Minibinder design against a Flavobacterium YceI-like domain protein

The starting design is a 72-residue helical minibinder that does not settle into any reliable position on its target, a YceI-like domain protein from Flavobacterium. All structures and effects on binding described here are informed guesses from structure prediction, and none has been measured.

Target sequence: MQTIMKNITYLLLVVISQVSTAQNKMIATSGQIIFEASVPFFEPIKATDSKVMVTYDPKTQMLECVSYIRNFNFELPLMQRQFNENYMESNRYPKAVFKGKIENFVSANADLIPKEYTLTGKMQLHGKSKIISVKAIIQKNANGILLTSHFILDPTDFKIEIPSTIAGKIAKTVTTNLAANLR

Starting binder sequence: SSEELIKAVLAYGLLFAEVAQEVPRRRERAEENEDISEDEEEYDRLIEEHYERMLPRFLRMLRAVQLAAQNQ

Structure prediction before any mutation:
Amino acid sequence: MQTIMKNITYLLLVVISQVSTAQNKMIATSGQIIFEASVPFFEPIKATDSKVMVTYDPKTQMLECVSYIRNFNFELPLMQRQFNENYMESNRYPKAVFKGKIENFVSANADLIPKEYTLTGKMQLHGKSKIISVKAIIQKNANGILLTSHFILDPTDFKIEIPSTIAGKIAKTVTTNLAANLR
Amino acid sequence: SSEELIKAVLAYGLLFAEVAQEVPRRRERAEENEDISEDEEEYDRLIEEHYERMLPRFLRMLRAVQLAAQNQ
């Protein structure tokens, strides 16, 4: 009797643990951010981070994106070094973090047809914060929920200083593309 | 635009002049002092590699400016 009761108790604890895990946050560990600030005739300024952590909590409708500045890859090694050391100061400010809400999105209602939502929250970059509001496209697929967003950032909003000697080689605003499959 | 191309040619011209004059001069001073920073050597190497990689692009842009001037 007592041994059977212990086994039932352990089985219930295991089941409860599994259910709790399955009903919680949705995660992407290989989200992608591509940013570009290229100007015609100059070398391409484009970088990709493919290790973006994206977490969505369906209970609160809160989205968190974390990108480590050192994970951004440039084709041109000098540009990658200058990006980390001179512009972003990645030893001091190692992460870009967004925390925001997907307005009016209920994850249970995700559809194979892409739908546009407004994503509003705080962007933390280079030790500065700004409230931003951007469009996001959400679509259900075989791998879960695909979240994509295309938006513009202004480096001056985050006190990212570009020397006047090279300012003409760099676009004044940065185009940014996020893609993540949340599971 | 032609203005953007001319600006690019001028910017690259100044940068190539810097590489041609300043990187060898900095390297020569570092060797004389025997106190060569490994980080400074790596940075100068990256500059040289960068502009060697960009040289074909610069020459194409310079040729385009030259052709535009001939066709006025």

Each round mutates the binder and compares the result with the reference, the best design up to that point.

Round 1 introduces p.Leu15Ser/p.Asp39Ser/p.Arg53His, the first in helix 1 and the others in helix 2. With no defined starting pose, the old residues have no contacts to describe. Predicted affinity increases greatly, and this variant becomes the reference. Ser15 hydrogen bonds to the target's Lys169, Ser39 grazes its Arg81, and His53 rests against its Glu43 and Leu76. Shorter polar side chains may let the helices approach the target more closely, but the three mutations arrive together and none can take the credit alone.

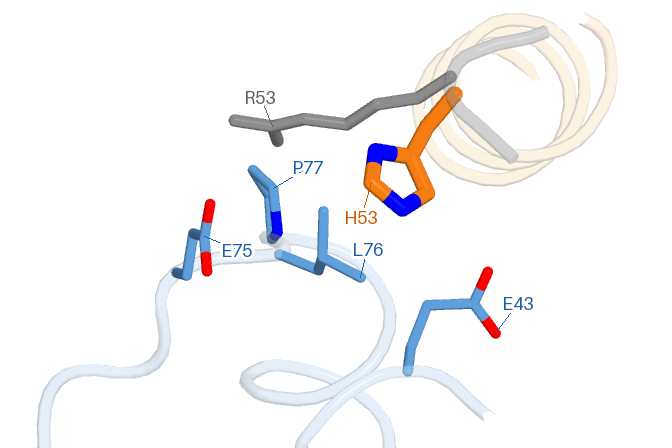
The p.Arg53His mutation beside target Glu43, Glu75, Leu76 and Pro77, with the old side chain in gray, the new one in orange and target residues in blue. Dashes in these pictures mark polar contacts in a single prediction; the text counts only contacts that most of the models share.

Round 2 makes p.Ala8Gly in helix 1, where the alanine packs against the target's Phe41. The mutation is expected to enhance affinity and is carried forward. Gly8 only brushes Phe41. Elsewhere, binder Arg57 gains a salt bridge to target Glu43, while binder His50 loses its contact with target Met79. Glycine usually costs helix stability, so the benefit may come from the space left by the methyl group, which could let the binder shift slightly against this loop.

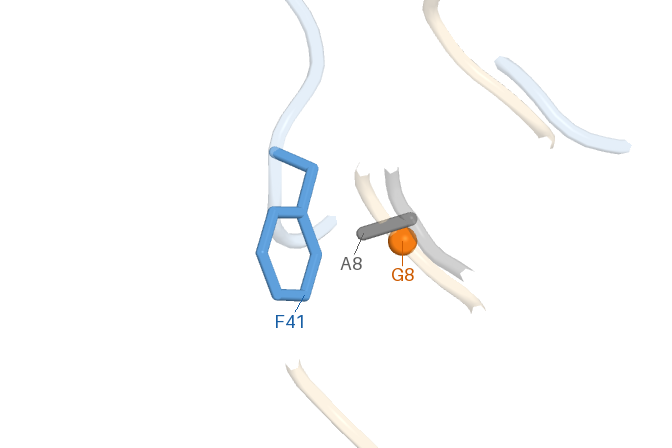
The p.Ala8Gly mutation next to target Phe41.

Round 3 tests p.His50Phe in helix 2, where the histidine lies against the target's Leu76 and Leu78. Predicted affinity decreases sharply, and the reference stands. The variant has no dependable pose. Phenylalanine looks like a natural partner for leucines, but it is larger than histidine and lacks its polar nitrogens, and the site may not accommodate that difference.

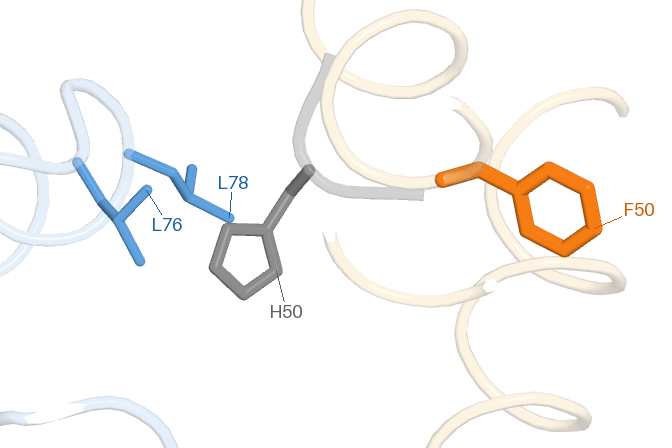
The p.His50Phe variant overlaid on the reference pose, with target Leu76 and Leu78.

In round 4, p.His53Phe replaces a histidine that hydrogen bonds to target Glu43 and packs against both Glu43 and Leu76. This is expected to hurt badly and is not kept. The binder can no longer be placed with confidence. A phenyl ring could still meet the leucine, but it offers the glutamate no hydrogen bond, which probably leaves that carboxylate poorly satisfied.

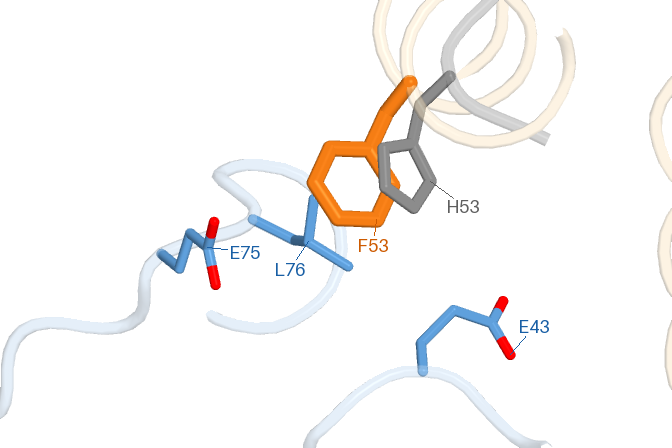
The p.His53Phe mutation near target Glu43, Glu75 and Leu76.

Round 5 makes p.Glu42Asp in helix 2, at a binder glutamate that only skims the target's Arg81. Predicted affinity is essentially unchanged, so the reference keeps its glutamate. Aspartate makes the same glancing contact. The charge is preserved, and side-chain length seems to matter little at this edge of the interface.

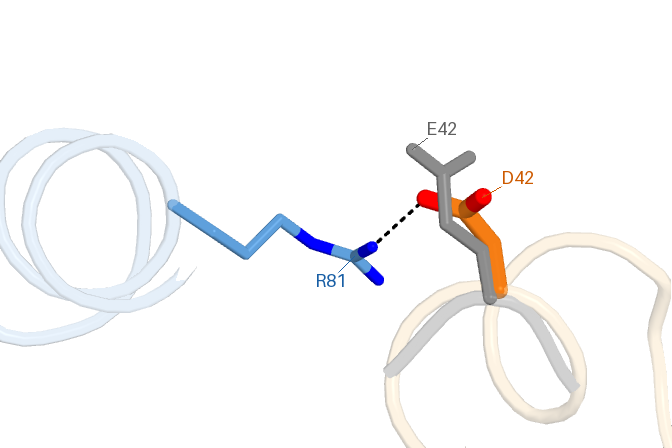
The p.Glu42Asp mutation beside target Arg81.

Round 6 combines p.Leu10Ala/p.Leu14Glu/p.His50Phe. The two helix 1 leucines have no lasting contact with the target, while His50 sits on target Leu76 and Leu78. The combination is expected to reduce affinity greatly and is dropped. No clear pose emerges. Since p.His50Phe has that effect by itself, the round says little about the leucines.

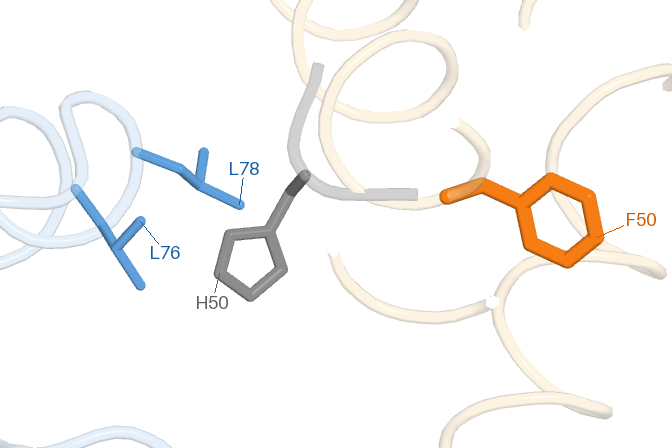
The p.His50Phe mutation of round 6, overlaid on the reference pose near target Leu76 and Leu78.

Round 7 brings together p.Val9Ala/p.Glu42Asp/p.His50Phe. On the target, Val9 lightly touches Phe41, the binder's Glu42 lightly touches Arg81, and His50 packs against Leu76 and Leu78. A steep decrease in predicted affinity follows, and the reference is retained. The pose is again uncertain. Asp42 is neutral alone and Phe50 is damaging alone, so Phe50 is the likely cause, and any effect of Ala9 is masked.

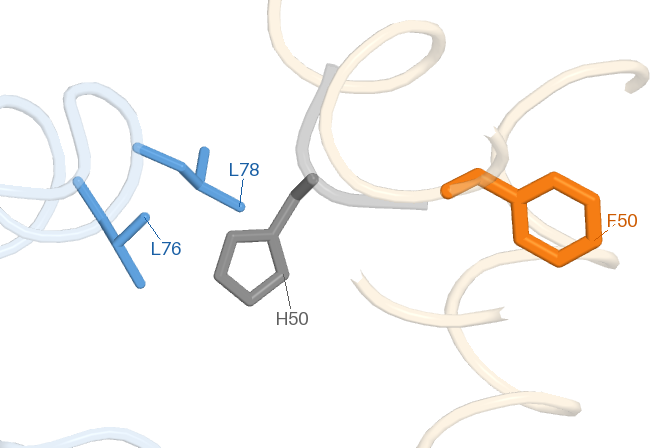
The p.His50Phe mutation of round 7, superposed on the reference pose with target Leu76 and Leu78.

Round 8 tests p.Leu46Tyr in helix 2, where the leucine nestles against the target's Pro77, Leu78 and Arg81. The mutation is expected to hurt severely and is discarded. The binder loses its defined position. Leucine appears well matched to the surface formed by the proline ring, the target leucine and the arginine's aliphatic stem, whereas a long, rigid tyrosine probably crowds it.

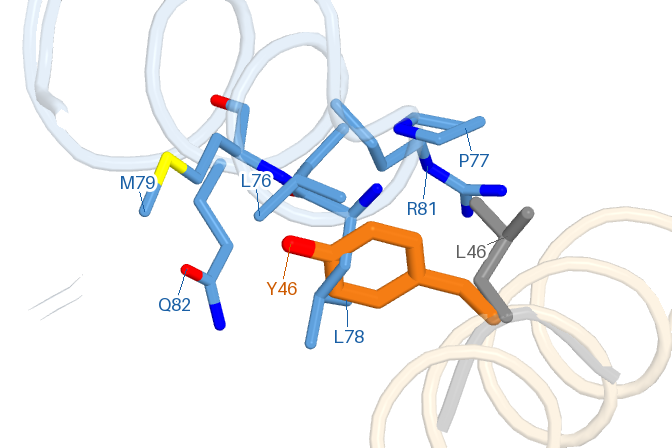
The p.Leu46Tyr variant laid onto the reference pose, among target Leu76, Pro77, Leu78, Met79, Arg81 and Gln82.

Round 9 applies p.Ser15Gln/p.Pro24Ala/p.Leu67Glu. In the reference, Ser15 packs against target Phe42 and hydrogen bonds to target Lys169, while Pro24 and Leu67 make no steady contact with the target. Predicted affinity decreases heavily, and none of the mutations is kept. There is no reliable pose to inspect. Glutamine can also hydrogen bond but may be too long for the space that serine occupies, although the other two mutations could contribute by disturbing the binder's fold.

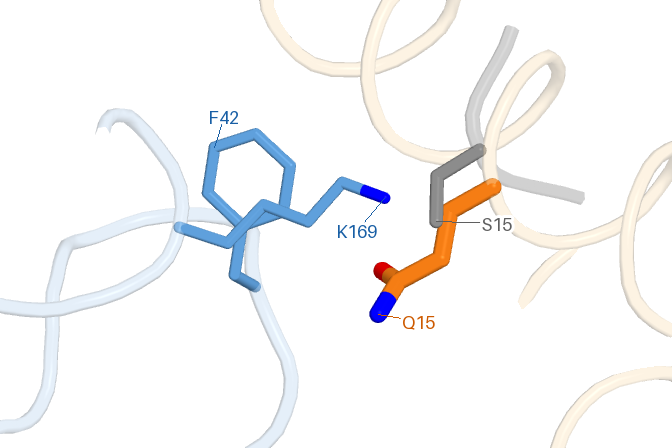
The p.Ser15Gln mutation with target Phe42 and Lys169.

Round 10 makes p.Gly8Pro/p.Leu46Trp/p.His53Ala. Gly8 brushes the target's Phe41, Leu46 packs on its Pro77, Leu78 and Arg81, and His53 contacts its Leu76 and hydrogen bonds to its Glu43. Together the mutations are expected to reduce affinity drastically, so the reference stays. The variant finds no convincing position, and each change is a plausible cause. Proline disrupts helices, tryptophan is even bulkier than the tyrosine of round 8, and alanine cannot hydrogen bond to Glu43 through its side chain.

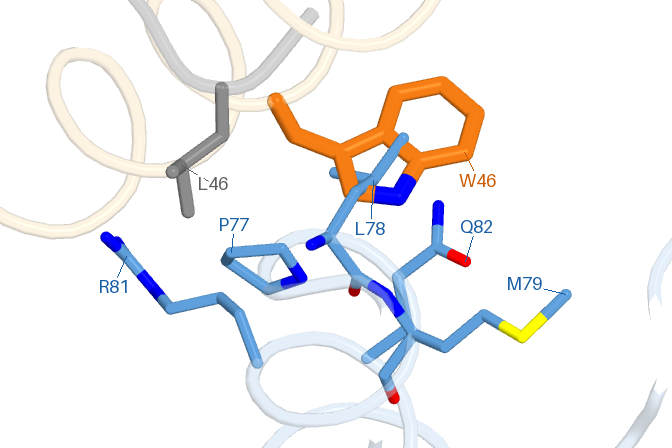
The p.Leu46Trp mutation overlaid on the reference pose, with target Pro77, Leu78, Met79, Arg81 and Gln82.

Round 11 combines p.Ser15Tyr/p.Ser39Asp/p.His50Phe. Ser15 meets target Phe42 and Lys169, Ser39 by now makes both backbone and side-chain hydrogen bonds with target Arg81, and His50 rests on target Leu76 and Leu78. Predicted affinity decreases by a wide margin, and the variant is set aside. Its placement is unresolved. Tyrosine may be too large at position 15, and aspartate might in principle pair with Arg81, but Phe50 is enough to explain the result, so neither can be judged separately.

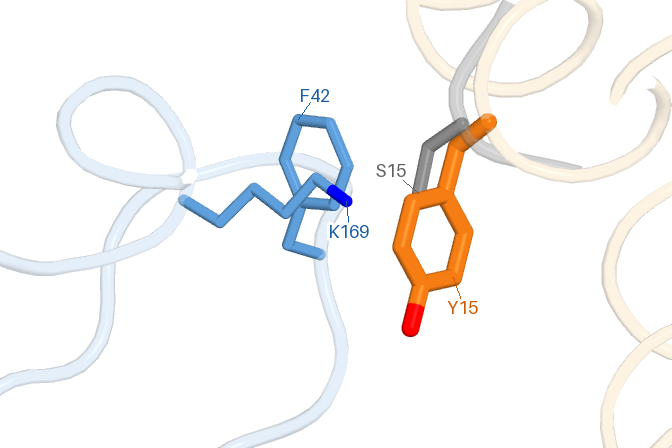
The p.Ser15Tyr mutation laid onto the reference pose beside target Phe42 and Lys169.

Round 12 introduces p.Glu42Arg/p.Leu46Ala/p.His53Leu, all in helix 2. The binder's Glu42 skims target Arg81, Leu46 sits against target Pro77, Leu78 and Arg81, and His53 engages target Glu43 and Leu76. This set is expected to hurt greatly and is not adopted. No trustworthy pose remains. Arg42 could repel Arg81, Ala46 would give up most of the leucine's packing, and Leu53 lacks a polar group for Glu43, but their separate effects are unknown.

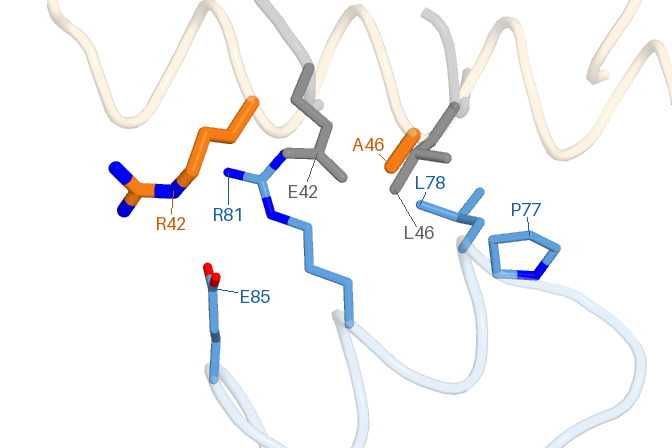
The p.Leu46Ala and p.Glu42Arg mutations near target Pro77, Leu78, Arg81 and Glu85.

Round 13 tests p.Phe58Tyr at a helix 2 position with no stable target contact. The mutation is expected to make little difference, and the reference is unchanged. Tyrosine also stays clear of the target, so its added hydroxyl apparently has nothing there to engage.

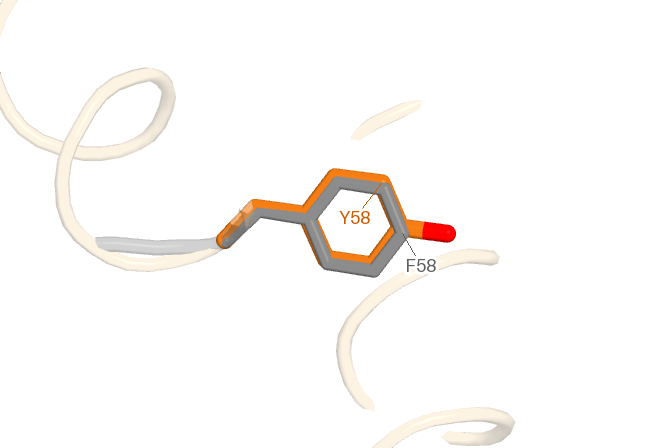
The p.Phe58Tyr mutation, with no target residue close enough to draw.

In round 14, p.Ala64Arg replaces a helix 2 alanine that has no regular contact with the target. Predicted affinity stays about level, and the mutation is not carried forward. Even the long arginine finds no steady partner on the target, which suggests that this position lies outside the interface.

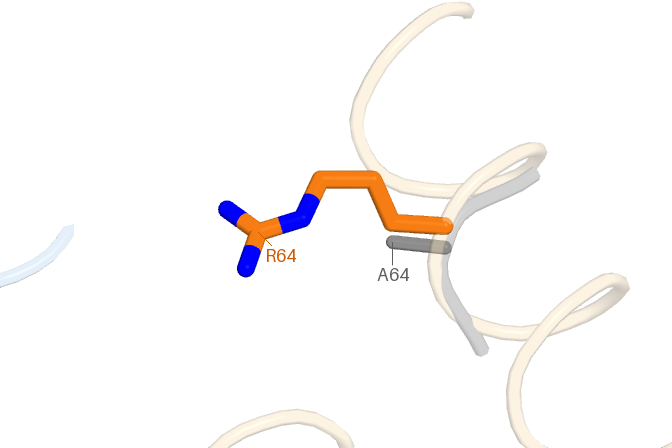
The p.Ala64Arg mutation, with no target residue near enough to show.

Round 15 makes p.Glu41Arg/p.Gln66Glu/p.Leu67Ala in helix 2, where none of the three binder residues touches the target consistently. The combination is expected to help, and it becomes the reference. The new residues do not engage the target either, so contacts do not explain the gain. An indirect effect on the binder's fold or surface charge is possible, and no single mutation can be credited.

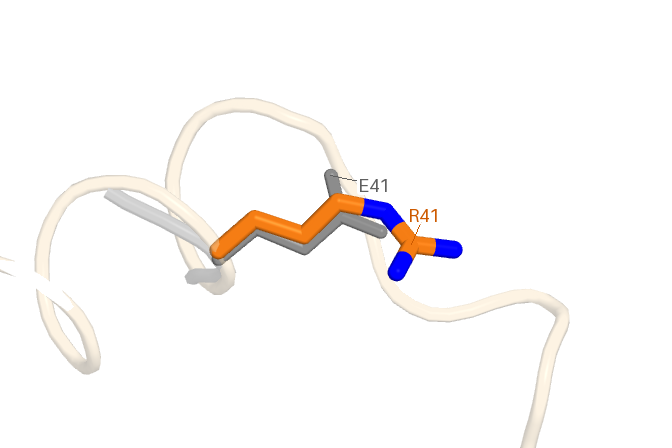
The binder's p.Glu41Arg mutation, with no target residue within drawing range.

Round 16 tests p.Glu48Asp, at a helix 2 glutamate without a persistent target contact. No appreciable change in affinity is predicted, and the reference keeps Glu48. Aspartate likewise stays off the target, as might be expected of a shorter side chain with the same charge.

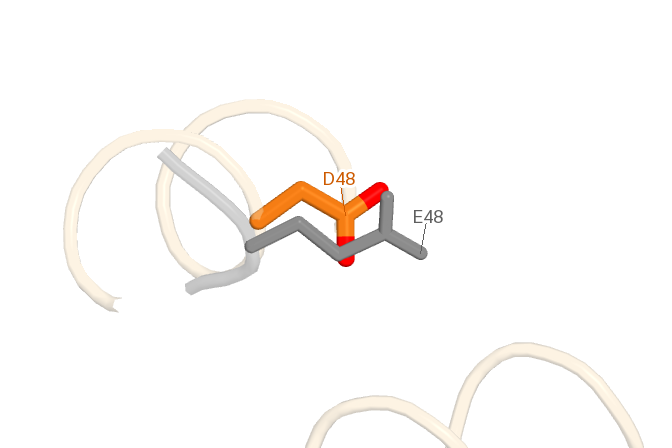
The p.Glu48Asp mutation, with no target residue nearby to draw.

The best design overall is the round 15 variant, which carries p.Ala8Gly/p.Leu15Ser/p.Asp39Ser/p.Glu41Arg/p.Arg53His/p.Gln66Glu/p.Leu67Ala. Its predicted affinity is far higher than that of the starting design, and its interface is modelled with confidence.

Final binder sequence: SSEELIKGVLAYGLSFAEVAQEVPRRRERAEENEDISESEREYDRLIEEHYEHMLPRFLRMLRAVEAAAQNQ

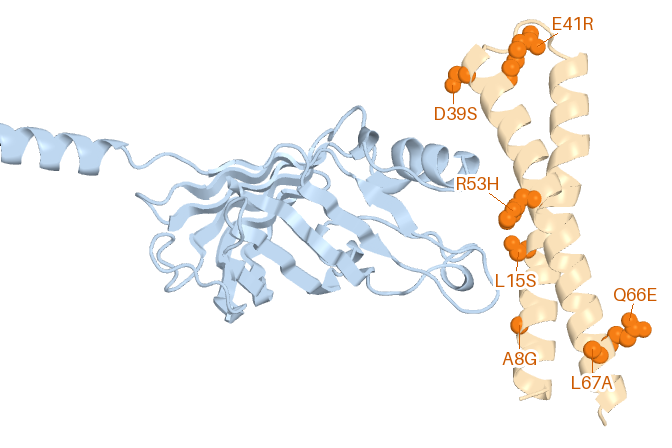
The whole final complex, with the target in pale blue, the binder in pale orange and side chains that differ from the start as orange spheres.

The predictions favor a binder that covers two neighboring patches of this target. The first is the loop bearing Phe41, Phe42 and Glu43, together with nearby Lys169. Its phenylalanines take nonpolar packing, with binder Leu5 and Met61 on Phe41 and binder Ala11, Tyr12 and Ser15 on Phe42. Target Glu43 takes hydrogen bonds from binder Tyr12 and His53 and a salt bridge from Arg57, which also hydrogen bonds to the loop backbone. Lys169 pairs with binder Ser15 and Glu18. The second patch runs from target Leu76 to Gln82. Here binder Tyr43, Leu46, Ile47 and His50 pack around Leu78, both histidines rest on Leu76, Ser39 hydrogen bonds to Arg81, and Tyr43 hydrogen bonds to Gln82.

The side chains favored in these models are modest in size: glycine over alanine at binder position 8, leucine at 46, histidine at 50 and 53 and, on less direct evidence, serine at 15 and 39. The clearest things to avoid are tyrosine at 46 and phenylalanine at 50 or 53, each of which alone is predicted to reduce affinity greatly. Single substitutions at 42, 48, 58 and 64 have little computed effect, although the joint change at 41, 66 and 67 shows that positions away from the interface can still influence the prediction.